# Nanobody substitutions against a DUF6908 domain

A leucine on a strand, set among acidic side chains, marks the binding site on this target, a DUF6908 domain-containing protein from Alphaproteobacteria. All structures and effects described here come from computational prediction, not measurement.

Target sequence: MLYETIYRKLDRLGAIAAIQSGKDYDKSHIGEPFMDLNMDVLERRADTIVIALSHYFQQNGDLCADPDMEIRIYPERAMAEALTFQQAIPPLYREVYPAPGKVVPELKRELNDFLNLWLNNCLRQGHRFTEAA

Starting nanobody: QVQLQESGGGLVQPGGSLRLSCTASESLSNINYIGWYRQISGKERELVARIKLRVDVTDYSDSVKGRFTITRDNTKNTVYLQMNSLKRGDTAVYYCNARVFTDSGVQHIWGQGTQVTVSS

Co-folded model of the target and the binder:
Amino acid sequence: MLYETIYRKLDRLGAIAAIQSGKDYDKSHIGEPFMDLNMDVLERRADTIVIALSHYFQQNGDLCADPDMEIRIYPERAMAEALTFQQAIPPLYREVYPAPGKVVPELKRELNDFLNLWLNNCLRQGHRFTEAA
Amino acid sequence: QVQLQESGGGLVQPGGSLRLSCTASESLSNINYIGWYRQISGKERELVARIKLRVDVTDYSDSVKGRFTITRDNTKNTVYLQMNSLKRGDTAVYYCNARVFTDSGVQHIWGQGTQVTVSS
């Protein structure tokens, strides 16, 4: 349910279509006060795709994540899940799967709940990735 | 504009080693990820190894874990891929890739690739 909902929000955002069109990256720009939403395709496998979804801002010449999340997508199952979370201020890095066969259960729930909320906020702000050029 | 220059490819026998270098035209401090991807003939490009420079975290594909090591040298703006115990299945064009954040957003920058051939 949660993971299918995350997938549907990515689809409504245009991320699935952008990935299927073969793009390795895309950007949604709606203007201030909203940060750009960035998508980067990190890995393509037969049954999964990994992307990074992010907001970044500059502070004193440094690029600062707010946030940067890696997401695994299972197209055949219409599901997606959070893998990592990164932010710059305050510095924080979290991993749902810190080693092969290992999971941090509380973090899995927390990061997927956050991702679900963050995607909803992106959709409400009007973010949308473009289709293939 | 950020540019990436790969070097270190070549012909090697099975069991041999090579070290690939990827040098960025700008400081690594402005780069979120640097990774190595490869394209085996007839297949799609796949991740080999990646370093998340801001948190110093490395990722490896299962096919190279324990054999390849990704490292960096900030003073030379360079990321290295040490490839040990090379197999014929590692034959590919290897590309360096950087994820760079600019005033206008995120850019993915690719090098031109370097050929690695593992052949007896």
């Amino acid at each position: 349910m949660l993971y299918e909902t995350i997938y549907r929000k990515l689809d409504r955002l245009g991320a699935i279509a952008a990935i299927q069109s073969g793009k390795d990256y895309d950007k949604s720009h709606i203007g201030e006060p909203f940060m750009d939403l960035n998508m980067d395709v990190l890995e393509r496998r037969a049954d999964t795709i990994v992307i990074a979804l992010s907001h970044y801002f500059q502070q004193n010449g440094d690029l600062c994540a707010d946030p940067d999340m890696e997401i695994r997508i299972y197209p055949e199952r219409a599901m997606a899940e959070a893998l990592t979370f990164q932010q710059a201020i305050p510095p924080l890095y979290r991993e749902v799967y810190p080693a092969p066969g290992k999971v941090v259960p509380e973090l899995k729930r927390e990061l997927n709940d956050f991702l679900n909320l963050w995607l909803n906020n992106c959709l409400r702000q009007g973010h949308r990735f473009t289709e293939a050029a | 504009q950020v540019q990436l220059q790969e070097s270190g490819g070549g012909l090697v026998q099975p069991g041999g080693s090579l070290r690939l270098s990827c040098t960025a035209s700008e400081s690594l401090s402005n780069i979120n990820y640097i990774g190595w991807y490869r394209q085996i003939s007839g297949k799609e490009r796949e991740l080999v190894a990646r370093i998340k420079l801001r948190v110093d975290v490395t990722d490896y594909s299962d096919s190279v874990k324990g054999r390849f090591t990704i490292t960096r040298d900030n003073t030379k703006n360079t990321v290295y891929l040490q490839m040990n115990s090379l197999k014929r299945g590692d034959t590919a064009v290897y590309y360096c890739n950087a994820r760079v954040f600019t005033d206008s957003g995120v850019q993915h920058i690719w090098g031109q690739g370097t050929q690695v051939t593992v052949s007896s």

Numbering is sequential along each chain and follows no antibody scheme. Each trial modifies the working design, the best so far, and is compared with it.

## Trial 1: N32D and R54K

The binder's Asn32, in CDR1, hydrogen-bonds to target Tyr56, and its Arg54, in CDR2, rests against target Leu63. Put simply, the two substitutions are predicted to make the binder stick much more tightly, and both are kept.

Asp32 sits near the like-charged target Asp68, and Lys54 only grazes target Gln86, which hardly explains the gain. Binder Lys65 and Val106 pick up contacts with target Pro100 and Asp40, respectively. Neither substitution can be credited alone.

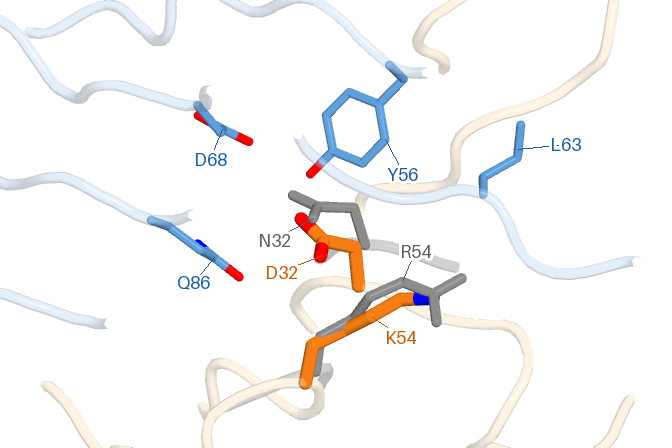
N32D and R54K, with old side chains in gray, new ones in orange, and target Tyr56, Leu63, Asp68 and Gln86 in blue. Dashes in these pictures mark polar contacts in a single prediction; some don't hold up in repeat predictions, and the text doesn't count them.

## Trial 2: R50H

Arg50 in CDR2 forms a salt bridge with target Glu70. The variant's predicted binding is far weaker than that of the working design, so arginine stays.

The binder can no longer be placed reliably on the target. Histidine is shorter and mostly uncharged, so it probably cannot sustain the salt bridge.

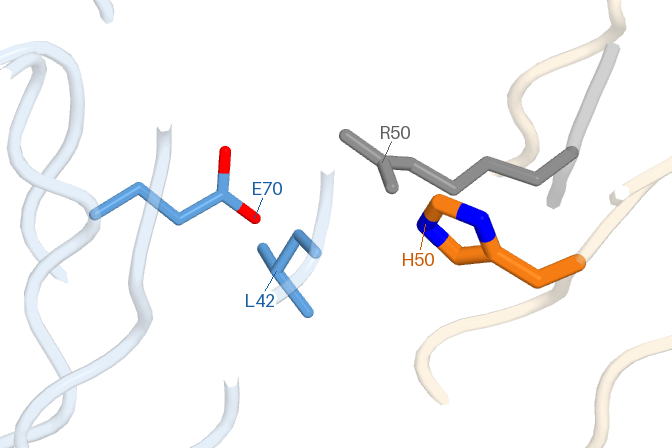
R50H with target Leu42 and Glu70.

## Trial 3: V100I

Val100 in CDR3 has no consistent contact with the target. The computed verdict on V100I is an improved binder, and it carries forward.

Ile100 makes no lasting contact either, but hydrogen bonds appear from binder Tyr33 to target Gln86 and from the binder's Asp103 backbone to target Lys27. Binder Val106 leaves target Tyr25. The larger side chain may act indirectly by adjusting the loop.

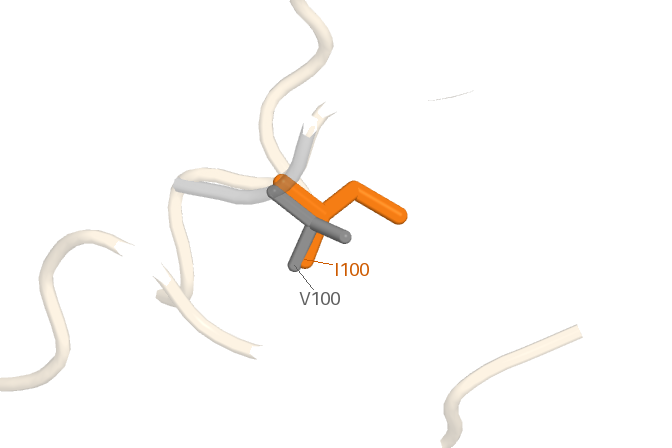
V100I, with no target residue near enough to draw.

## Trial 4: Y33W

Tyr33 in CDR1 lies against target Leu42 and hydrogen-bonds to target Glu70 and Gln86. Y33W gives a much worse predicted binder and is dropped.

Trp33 touches target Asp40 and Leu42, but the binder shifts, and its Tyr37 loses a hydrogen bond to the Leu42 backbone. The indole is probably too bulky for this spot.

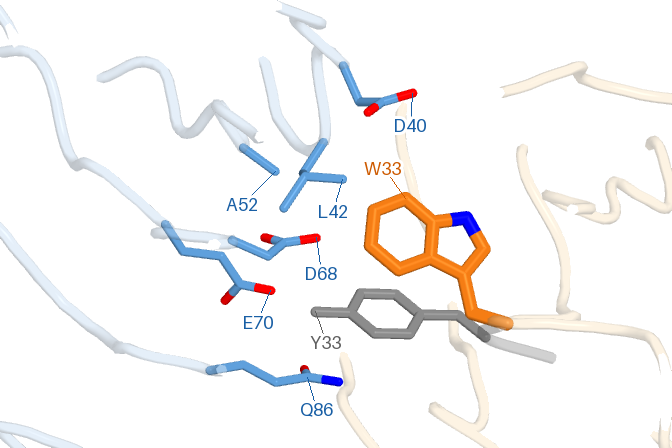
Y33W with target residues including Asp40, Leu42, Glu70 and Gln86.

## Trial 5: F101L

Phe101 in CDR3 nestles against target Tyr56 and Leu63. In modelled binding, the F101L variant is improved, and it becomes the working design.

Leu101 keeps both partners, while the binder's Leu47 backbone gains a hydrogen bond to target Glu43 and the hydrogen bonds gained in trial 3 disappear. Leucine may fit this nonpolar patch more comfortably, though the contacts do not settle why.

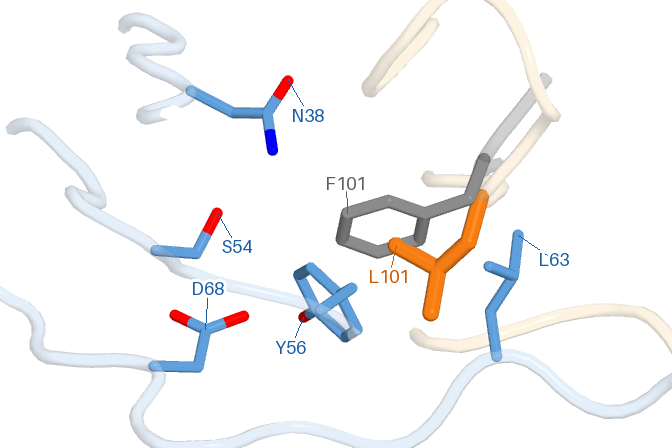
F101L with target residues including Tyr56 and Leu63.

## Trial 6: D32N and D59P

Binder Asp32 and Asp59, the latter in CDR2, sit near the like charges of target Asp68 and Glu95, respectively. In short, the pair is predicted to make the binder hold on far less tightly, and both aspartates stay.

Asn32 only brushes target Tyr56, as Pro59 does target Tyr93. Proline may strain the backbone, or Asp32 may be useful despite its charge; the trial cannot separate the two.

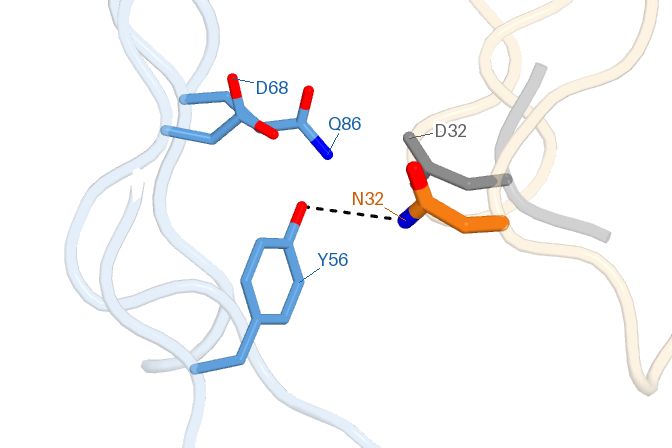
D32N with target Tyr56, Asp68 and Gln86.

## Trial 7: R99Y

Arg99 in CDR3 lies along target Asp40 and forms salt bridges with it and with target Asp68. This variant's computed binding is much weaker than the working design's, and it is discarded.

No dependable binding arrangement emerges. A neutral aromatic ring presumably cannot replace a positive charge between two carboxylates.

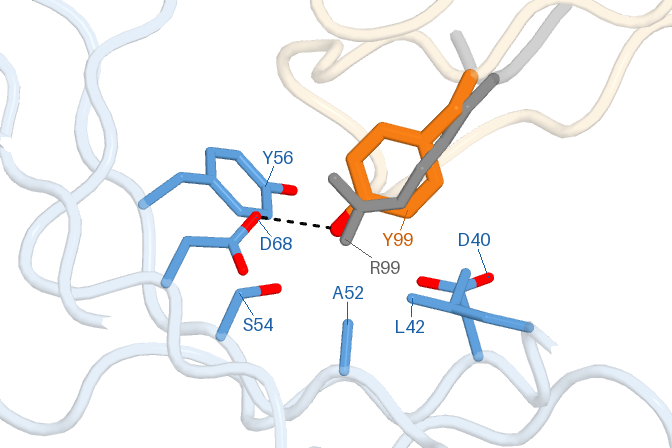
R99Y with target residues including Asp40, Tyr56 and Asp68.

## Trial 8: D59W

Binder Asp59 lies close to the negative charge of target Glu95. The predicted verdict on D59W is a severely impaired binder, so aspartate remains.

Trp59 meets target Glu43, and the binder moves, losing the hydrogen bonds of its Tyr33, Tyr37 and Leu47. Accommodating the large ring probably costs more than removing the repulsion gains.

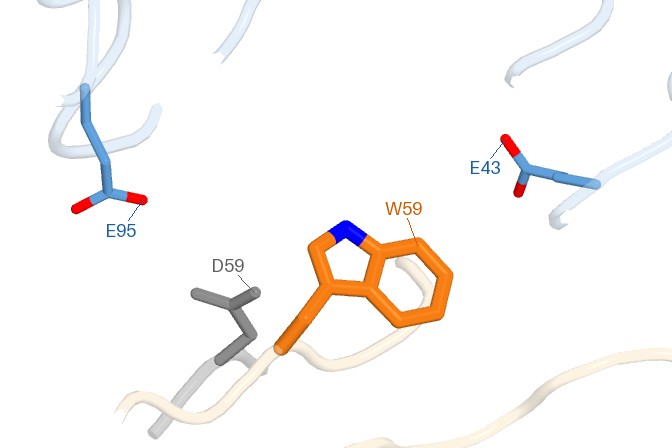
D59W with target Glu43 and Glu95.

## Trial 9: R50K

Binder Arg50 pairs with target Glu70. R50K brings essentially no change in predicted binding, and the working design keeps arginine.

Lys50 preserves the salt bridge while nearby contacts rearrange. Together with R50H, this suggests that the position needs a long, positively charged side chain, and either arginine or lysine serves.

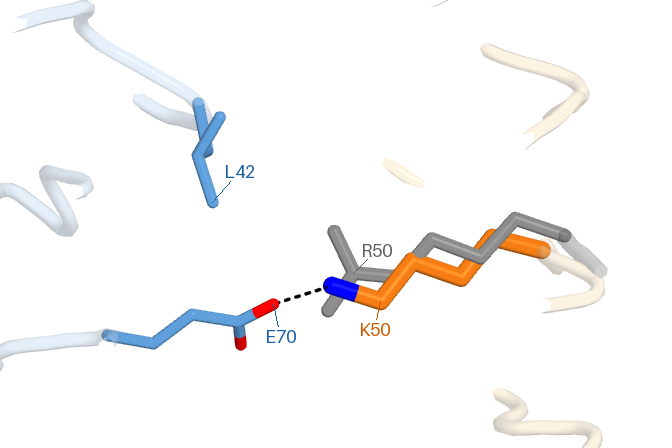
R50K with target Leu42 and Glu70.

## Trial 10: D103T and H108K

In CDR3, Asp103 hydrogen-bonds to target Gln58, and His108 touches and hydrogen-bonds to target Asp40. In expected binding, the variant is impaired, and neither substitution is kept.

Lys108 forms salt bridges with target Asp24 and Asp40 and a hydrogen bond to the target's Val41 backbone, whereas Thr103 only skims target Gln58 and Leu63. Losing the Gln58 bond may outweigh the gains, but either substitution could be responsible.

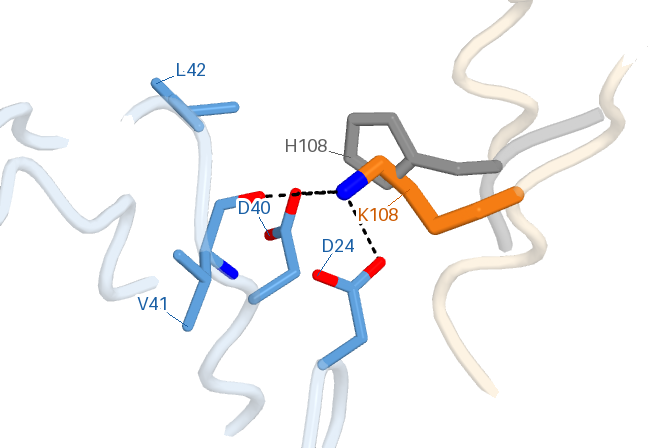
H108K with target Asp24, Asp40, Val41 and Leu42.

## Trial 11: D103A

Binder Asp103, the hydrogen-bond partner of target Gln58, now changes alone. Put plainly, D103A is predicted to loosen the binder's hold greatly, and it is dropped.

Ala103 has no stable target contact, and binder Leu47, Asp62 and Val106 also lose interactions. The aspartate's hydrogen bond may help seat CDR3, which would also fit the result with threonine.

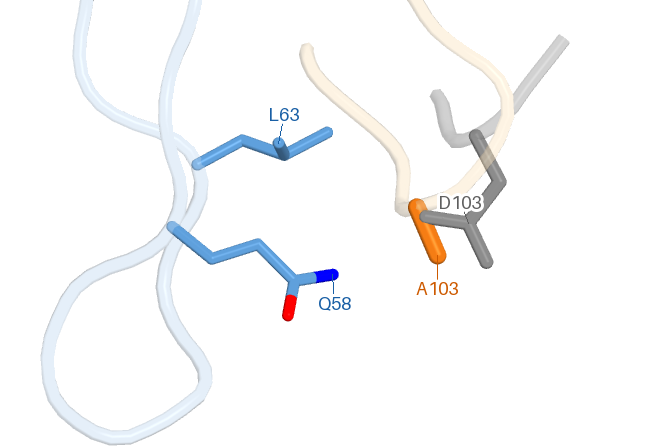
D103A with target Gln58 and Leu63.

## Trial 12: R99Q

Binder Arg99 bridges target Asp40 and Asp68. With glutamine there, modelled binding is far weaker than that of the working design, which stays unchanged.

As with tyrosine, the binder's placement becomes uncertain. Both replacements can form hydrogen bonds but are neutral, pointing to arginine's charge and reach as the likely requirement.

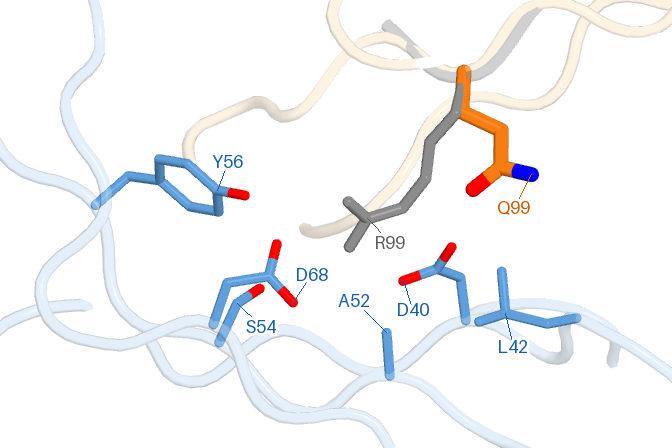
R99Q laid onto the earlier design's pose, with target residues including Asp40 and Asp68.

## Trial 13: Y33F and L53F

Binder Tyr33 hydrogen-bonds to target Glu70, while Leu53 in CDR2 has no persistent target contact. The computed verdict is an improved binder, and both substitutions carry forward.

Phe33 rests on target Leu42, and Phe53 has no regular partner. Binder Asn30 now touches target Leu63 and bonds to its backbone, and binder Asp32 bonds to target Gln86, although binder Lys52 loses its salt bridge to Glu70. Phenylalanine may suit the leucine without tryptophan's bulk, but Phe53 could also contribute by reshaping its loop.

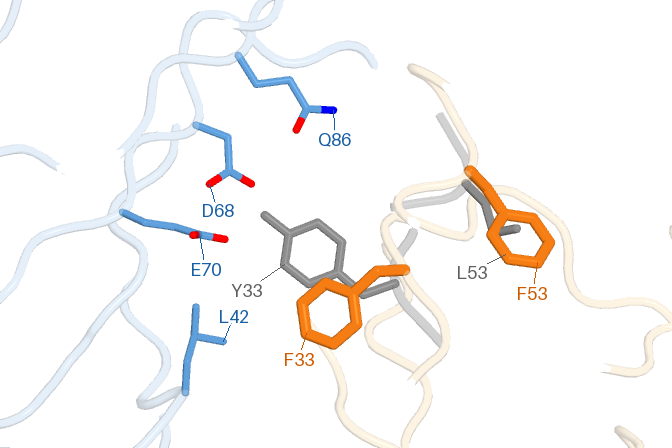
Y33F and L53F with target Leu42, Asp68, Glu70 and Gln86.

## Trial 14: K52N

Lys52 in CDR2 hydrogen-bonds to target Gln86 and leans on target Tyr93. K52N yields a much worse binder in the prediction, so lysine stays.

Asn52 keeps the Gln86 bond but not the Tyr93 contact, and the recent contacts of binder Asn30 and Asp32 vanish. Lysine's long aliphatic stem probably supplies packing that asparagine cannot.

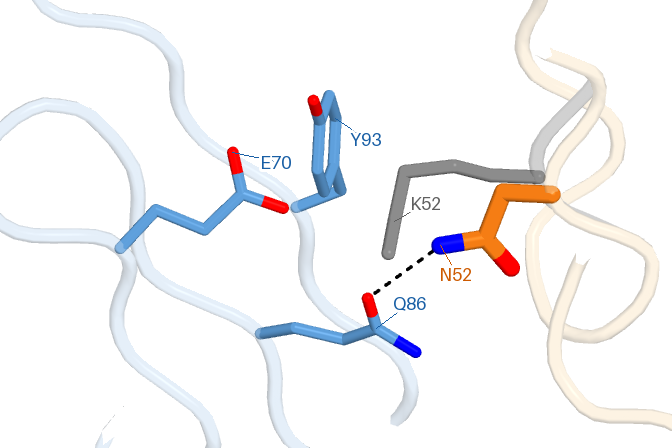
K52N with target Glu70, Gln86 and Tyr93.

## Trial 15: D32L and V106I

Binder Asp32 hydrogen-bonds to target Gln86 and lies near target Asp68, while Val106 in CDR3 touches target Tyr25, Asn38 and Asp40. As for predicted binding, the variant is impaired, and it is set aside.

Ile106 keeps the same partners, while Leu32 trades the Gln86 bond for contact with target Tyr56. That lost bond may matter, but crowding by isoleucine cannot be excluded.

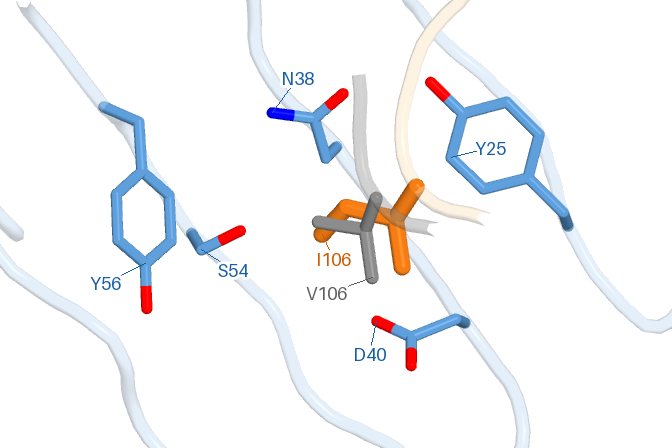
V106I with target residues including Tyr25, Asn38 and Asp40.

## The resulting design

The best design overall comes from trial 13 and carries N32D, Y33F, L53F, R54K, V100I and F101L. It is predicted to bind far better than the starting nanobody, with a confidently modelled interface.

Final sequence: QVQLQESGGGLVQPGGSLRLSCTASESLSNIDFIGWYRQISGKERELVARIKFKVDVTDYSDSVKGRFTITRDNTKNTVYLQMNSLKRGDTAVYYCNARILTDSGVQHIWGQGTQVTVSS

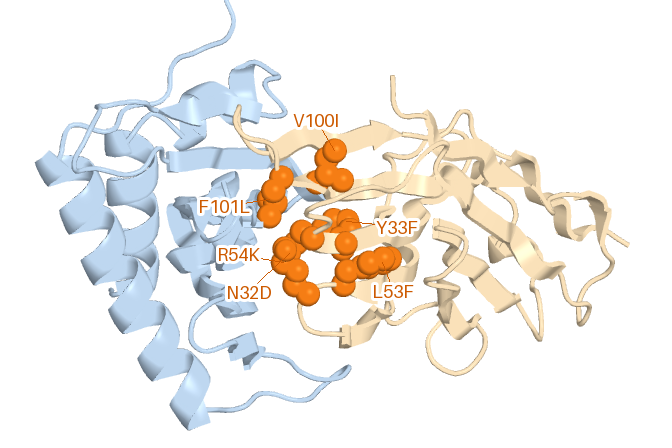
The final complex, with the target in pale blue, the binder in pale orange and side chains that differ from the start as orange spheres.

## What this target wants

The predictions favor long, positive side chains facing the target's acids: arginine at binder position 99 for Asp40 and Asp68, and arginine or lysine at 50 for Glu70. They also favor lysine at 52, reaching target Gln86 and Tyr93, and aspartate at 103, which bonds to target Gln58 in some models.

Moderately sized nonpolar side chains supply packing. In the best design, binder Phe33 meets target Leu42, Leu101 meets target Tyr56 and Leu63, and Val106 meets target Tyr25, Asn38 and Asp40. The binder's framework contributes too, with Tyr37 and Leu47 hydrogen-bonding to target Leu42 and Glu43.

The predictions disfavor tryptophan at binder positions 33 and 59, and the neutral replacements tried at 50, 52, 99 and 103. Apparent repulsion is a poor guide here: every variant that removes binder Asp32 or Asp59 is predicted to bind worse, although position 32 never changes alone.